# Mutating a minibinder against a sigma-70 region 2 protein

The target is an RNA polymerase sigma-70 region 2 domain-containing protein from Planctomycetia.

Target sequence: MRNHDPTDGDLVAAARGGDREAFGLLYDRHARLVRAVALAEGVGLQDVADAVQEAFLRAYRNLHRLHDPERFGAWAVGVVRQVARERRRSRRRDRHRFVGDAAADVGFEPGVAAAVQTAEEVELLMRRLADLPDRERLAVHAFFLEGRDASRTAALLKLSRSGVYALLSRALARLAAGVRDRAEED

Starting 64-residue binder: MKEEEFEKLKEKLREFIKIAKENGVDTDDDTVVYVLLLVAFGHINNGEDDDDESVEKVIEFFKR

The two are predicted to dock like this:
Amino acid sequence: MRNHDPTDGDLVAAARGGDREAFGLLYDRHARLVRAVALAEGVGLQDVADAVQEAFLRAYRNLHRLHDPERFGAWAVGVVRQVARERRRSRRRDRHRFVGDAAADVGFEPGVAAAVQTAEEVELLMRRLADLPDRERLAVHAFFLEGRDASRTAALLKLSRSGVYALLSRALARLAAGVRDRAEED
Amino acid sequence: MKEEEFEKLKEKLREFIKIAKENGVDTDDDTVVYVLLLVAFGHINNGEDDDDESVEKVIEFFKR
């Protein structure tokens, strides 16, 4: 029973041979992580599905260039980071600030996340996720969204269990911090 | 936060995911889950303040 699931390498080999169902399984296996990375890189909610789709299309077209088939997941993450950076440059090349639009009123108190129900508030959340250090963002995704326990999350990040909790604590504090906190620092 | 509080947050998130799913929201959408996580985080930090109403508003937003 130990080998009931094909490896990424098995699926890549089959997909290279024209097996589109094998590539579909690679998509199903990795799409949630790839989507999380796209969001974390600043792709907007209305664009994230297209970015993920573009990333997997590029991966499929360039599958012959993957030197280590067992690393398909890590490679697909790299592809979507490129897609996301291209989209971010196109949309935000002169705008590293969001304060000028309506951001002065977007300062949230602790617990303001309980009121996230407008597109504007969701977009702010996704921007804060994109601004997290990579390890913090990955820790949040692994622990909460993939449902990994602390031990599995620690293994993924090469940290101790207490290291994971410290990382999660910093991540949640950053996500909850409002614009007001930055203004009061002055 | 203590380790225990992170496990409680994950448990609250699972509860909110269940409610959203029962109301027809696509909880396989990670954006939905991130929003629910922050709602759950606000709930844990601010006590039992309006969590049913907050979840309902998130459900309404994502059901369109």

Nothing here is measured in a lab: every structure and every effect on binding is a model's prediction.

## F41Y

Variant F41Y brings a predicted gain in affinity and becomes the parent. On the binder's second helix, the old and new rings both rest against target Leu172 and Ala176. Tyrosine keeps the aromatic surface and adds a hydroxyl, but no new contact explains the gain.

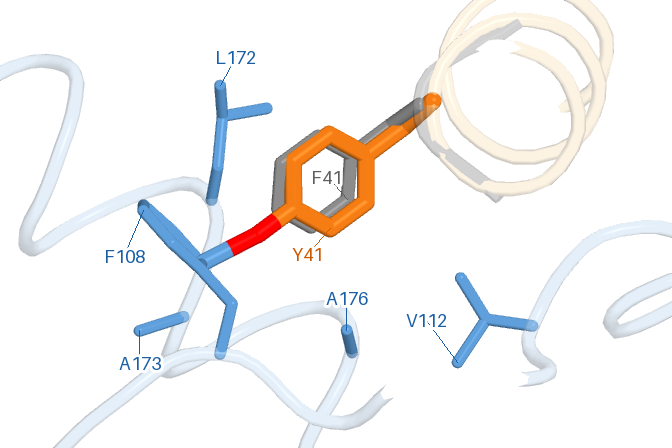
F41Y near target Leu172 and Ala176, with the old side chain gray, the new one orange and target residues blue. In every panel, a dashed line is a polar contact in that particular model; the text follows the consensus of the predictions, so the two can differ.

## E3Y and S54A

Applied together, E3Y and S54A are predicted to be neutral for binding, so the parent stays. On the binder's first helix, Tyr3 gives up Glu3's salt bridge to target Arg161, keeps Tyr165 and reaches Ser162, perhaps an even trade. On its third helix, Ala54 grazes target Ala115, where serine had no lasting contact.

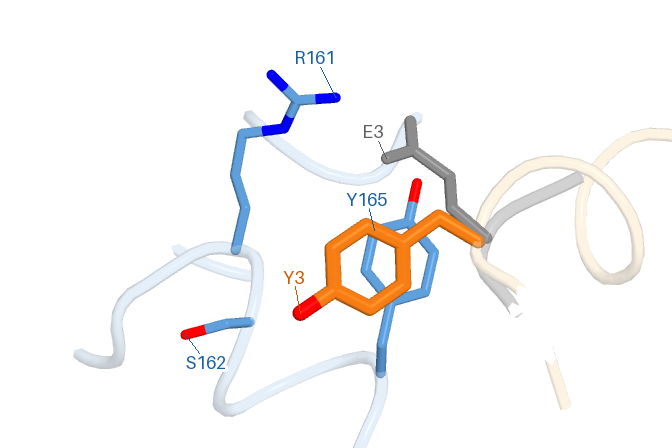
E3Y beside target Arg161, Ser162 and Tyr165.

## M1F

The M1F mutation compromises predicted affinity and is dropped. The binder's terminal Met1 brushes target Ser169 and Leu172, whereas phenylalanine finds no steady partner and the binder shifts. A rigid ring may fit this edge less easily than a flexible chain.

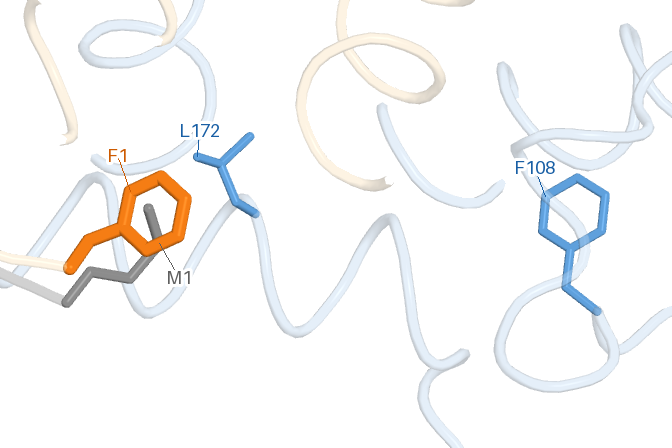
M1F with target Phe108 and Leu172.

## E3Y and F62L

The E3Y/F62L variant's affinity is estimated to be lower than the parent's, and it is set aside. Binder Tyr3 again loses the salt bridge to target Arg161, this time hydrogen-bonding to Ser162 while staying against Tyr165. On the third helix, Leu62 loses phenylalanine's light touch on target Val122. Since E3Y is tolerated alongside S54A, suspicion falls on F62L, though neither is tested alone.

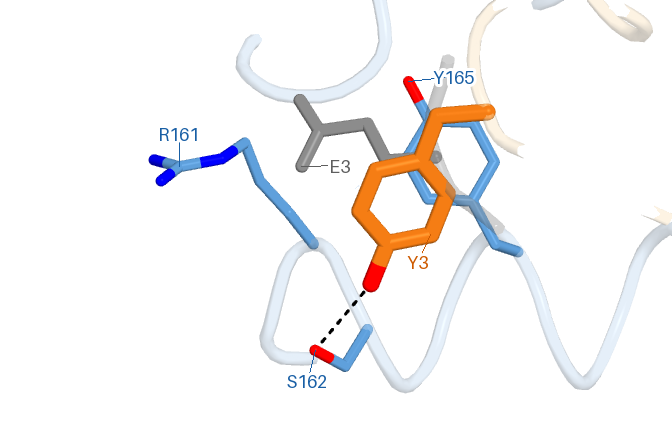
E3Y among target Arg161, Ser162 and Tyr165.

## Y41I

Variant Y41I shows a large predicted loss, so tyrosine stays. Isoleucine still meets target Leu172 and Ala176, but the binder moves. Its Tyr34 leaves target Val140 and its Leu37 leaves Leu172, while its Glu7 gains a hydrogen bond to Tyr165. A broad ring at position 41 may seat the second helix better than a short, branched chain.

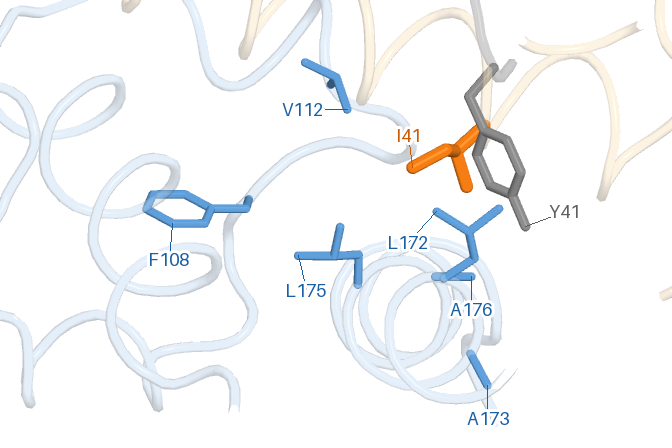
Y41I near target Leu172, Leu175 and Ala176.

## N46Q

In this binder, N46Q is predicted to be neutral and is not kept. Asn46, on the second helix, only skims target Val112, and the longer glutamine holds no contact. There seems to be little at stake here.

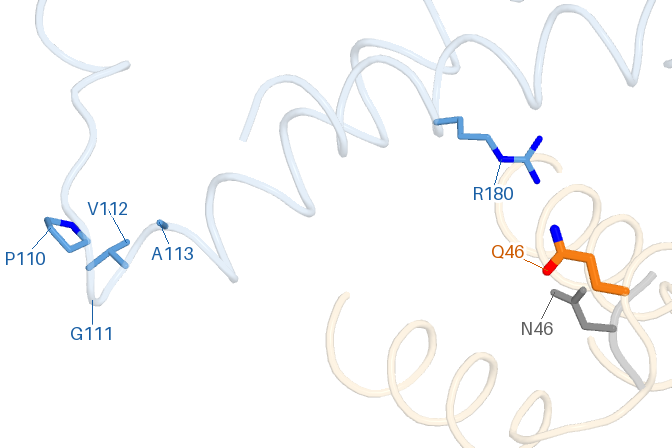
N46Q near target Pro110, Gly111 and Val112.

## F61V

The F61V mutation spares predicted affinity, leaving the parent in place. Phe61, on the binder's third helix, covers target Thr118, Ala119 and Val122, while the smaller valine meets Gln117 and Thr118. This patch apparently accepts less hydrophobic bulk.

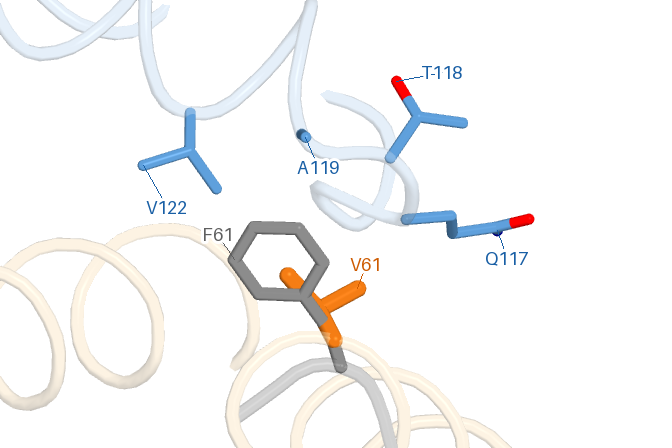
F61V with target Gln117, Thr118, Ala119 and Val122.

## D30Y

The D30Y variant's affinity is estimated to be close to that of the parent, which stands. On the binder's second helix, Asp30 pairs with target Arg32 and touches Leu145. Tyrosine loses the salt bridge but lies against His141 and Leu145 in a shifted pose, so added surface may offset the lost charge.

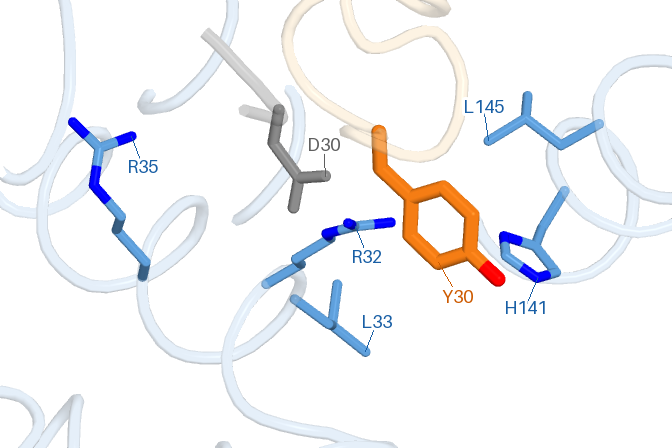
D30Y near target Arg32, His141 and Leu145.

## K57L

Variant K57L gives a large predicted loss and is discarded. Lys57, on the binder's third helix, leans on target Gln117; with leucine, the model cannot place the binder reliably. Lysine's charge may suit this polar neighborhood, but so modest a contact does not explain the size of the effect.

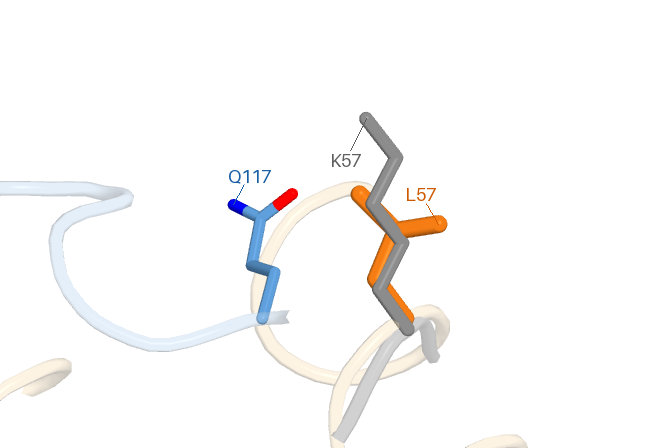
K57L, laid onto the parent's pose, beside target Gln117.

## L9I and L38M

Together, L9I and L38M are predicted to benefit binding, and both enter the parent. On the binder's first helix, Ile9 keeps leucine's contact with target Phe144. On the second, Met38 retains target Leu125 and Leu175 and swaps Val116 for Ala176 as the pose adjusts. Flexible methionine may follow this hydrophobic surface better, though either mutation could be responsible.

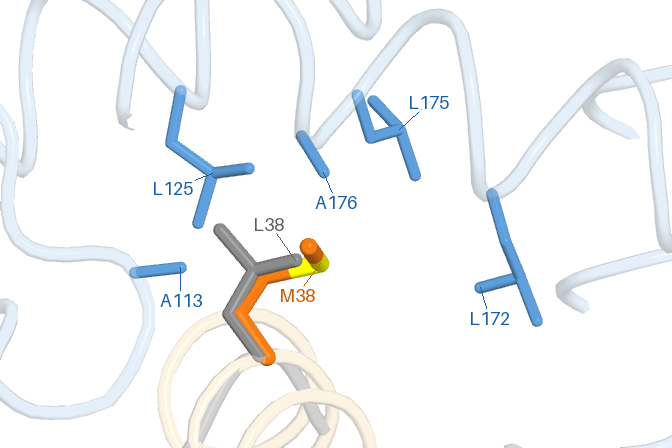
L38M near target Leu125, Leu175 and Ala176, with the old binder laid onto the new pose.

## K10M and Y34R

The K10M and Y34R mutations severely compromise predicted affinity, leave no dependable pose and are rejected. In the parent, first-helix Lys10 lies along target Phe143 and Phe144 and hydrogen-bonds to the backbone of Arg148. Second-helix Tyr34 nestles against target Leu129, Val140 and Leu145 and hydrogen-bonds to His141. Methionine cannot donate lysine's bond, and arginine brings charge to a greasy site; either could be costly.

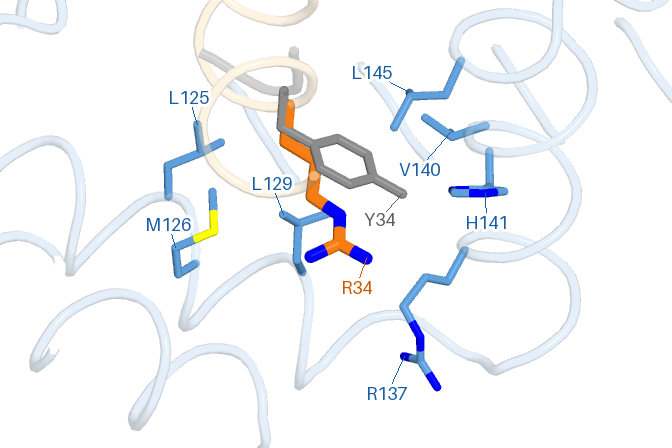
Y34R, laid onto the parent's pose, among target Leu129, Val140, His141 and Leu145.

## T31I

The T31I variant's affinity is estimated to match the parent's, so it is not adopted. Both side chains touch target Met126 from the binder's second helix. As the pose shifts, binder Phe62 settles against target Val122 while binder Val35 loses Val116, changes that may cancel.

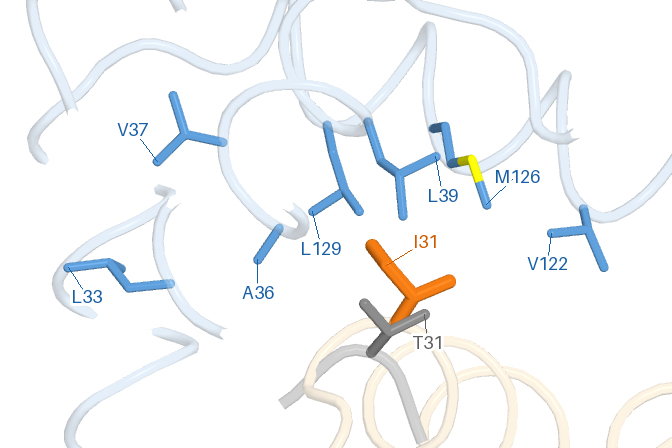
T31I near target Val122, Met126 and Leu129.

## D29W, D30E and Y34H

Variant D29W/D30E/Y34H yields a large predicted loss, with no trustworthy pose, and goes no further. In the parent, loop residue Asp29 forms a salt bridge with target Arg81, Asp30 touches Leu145, and Tyr34 occupies its hydrophobic site by His141. Smaller, more polar histidine may fill that site poorly, but the bulky tryptophan and longer glutamate could share the blame.

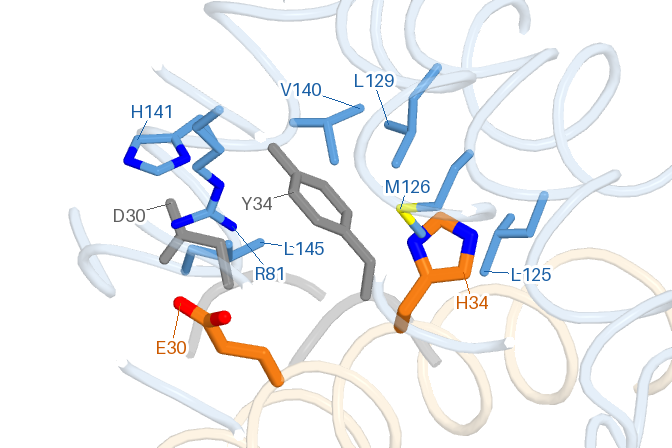
Y34H and D30E, laid onto the parent's pose, with target Arg81, His141 and Leu145.

## F6Q

Applied alone, F6Q is predicted to be highly detrimental, so phenylalanine remains. From the binder's first helix, Phe6 sits among target Phe143, Tyr165, Leu168, Ser169 and Leu172. With glutamine, no convincing complex emerges, probably because a polar amide cannot replace a ring in this largely nonpolar pocket.

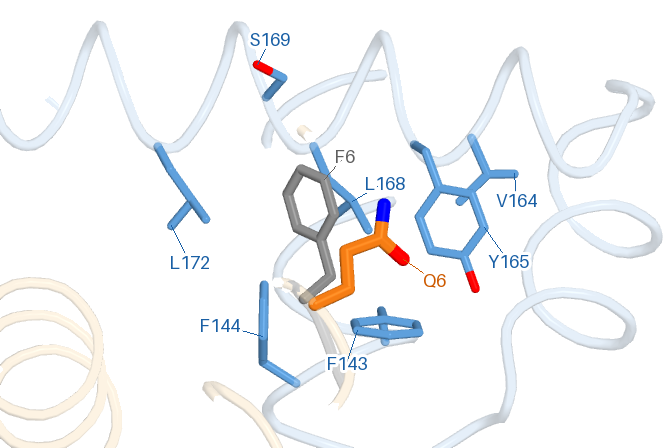
F6Q, laid onto the parent's pose, among target Phe143, Tyr165, Leu168 and Leu172.

## Y34H, L37G and M38H

The Y34H, L37G and M38H mutations sharply reduce predicted affinity and are abandoned, with the binder's placement left uncertain. All alter the second helix's hydrophobic face: Tyr34 by target Leu129, Val140 and Leu145, Leu37 against Phe144 and Leu172, and Met38 against Leu125, Leu175 and Ala176. The histidines add polarity, while glycine removes a side chain and tends to loosen helices. Their effects cannot be separated.

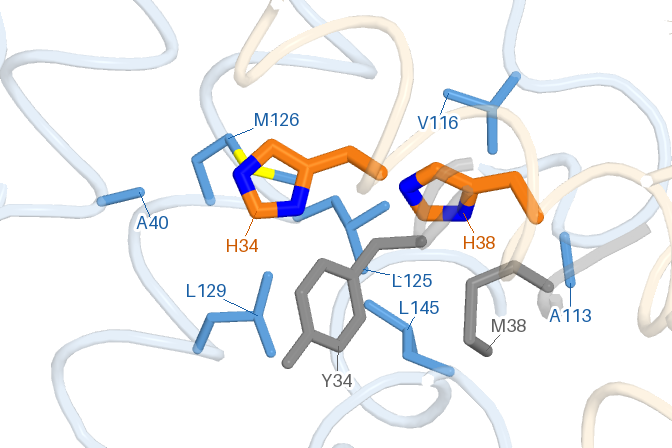
Y34H and M38H, laid onto the parent's pose, near target Leu125, Leu129 and Leu145.

## D29N, T31I and E56Q

The D29N/T31I/E56Q variant's affinity is estimated to be higher than the parent's, and all three mutations carry forward. Binder Asn29 loses the salt bridge to target Arg81, Ile31 stays on Met126, and third-helix position 56 has no steady target contact before or after. The pose shifts, with binder Phe62 gaining target Val122 and Val35 losing Val116, just as with T31I alone. That variant is neutral, so removing one or both negative charges probably matters, though the contacts do not show why.

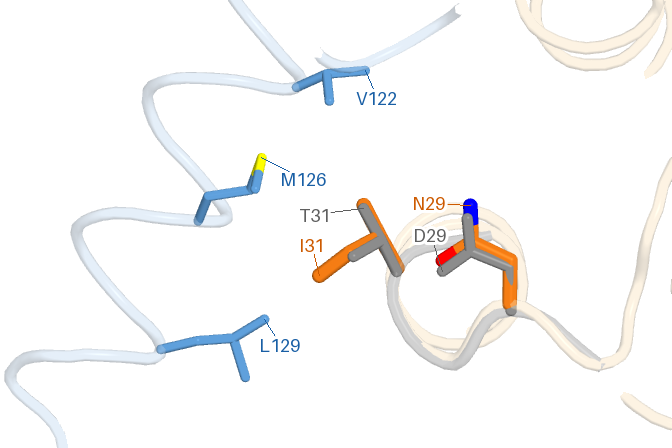
T31I and D29N with target Val122, Met126 and Leu129, the old binder laid onto the new pose.

## L37W and F62V

Variant L37W/F62V produces a large predicted loss and no credible pose, so the parent is retained. Binder Leu37 fits against target Phe144 and Leu172, and Phe62 against Ala40 and Val122. Tryptophan may crowd the first site and valine may underfill the second, but the pair does not reveal which matters.

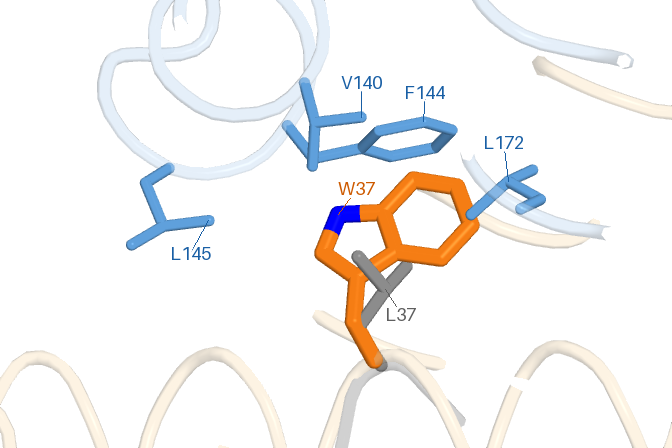
L37W, laid onto the parent's pose, near target Phe144 and Leu172.

## What this target wants from a binder

The best design carries L9I, D29N, T31I, L38M, F41Y and E56Q. Its predicted binding is far better than the starting binder's, with a confidently modelled interface.

Final sequence: MKEEEFEKIKEKLREFIKIAKENGVDTDNDIVVYVLLMVAYGHINNGEDDDDESVQKVIEFFKR

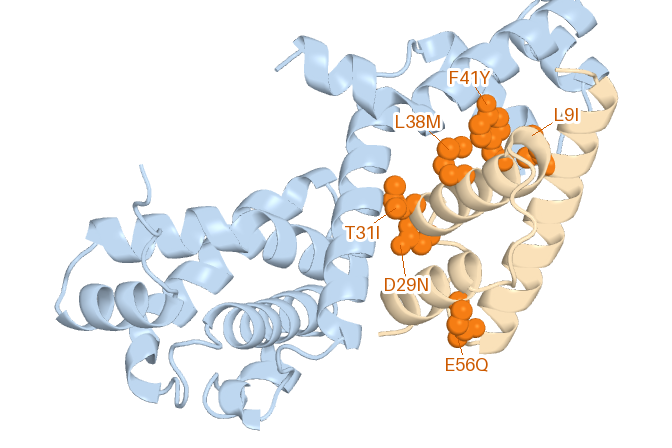
The final complex, with the target pale blue, the binder pale orange and the mutated side chains as orange spheres.

The predictions favor a broad hydrophobic face on the binder's first two helices. The clearest preferences are for rings: Phe6 in the pocket formed by target Phe143, Tyr165, Leu168 and Leu172, and Tyr41 against Leu172 and Ala176. Binder Ile9, Leu13 and Leu37 cover target Phe144, while Val35 and Met38 meet Leu125. Binder Tyr34 and Lys10 combine nonpolar contact with hydrogen bonds and look worth keeping, although they are only ever changed alongside other residues.

On the binder's third helix, the predictions favor keeping Lys57 and, less certainly, Phe62, while position 61 tolerates valine. The salt bridges from binder positions 3, 29 and 30 appear negotiable, since each can be lost in a variant with no predicted penalty. The changes to avoid are polar or charged replacements in the hydrophobic face, loss of the ring at 6 or 41, leucine at 57, phenylalanine at 1 and, tentatively, drastic changes of size at 37.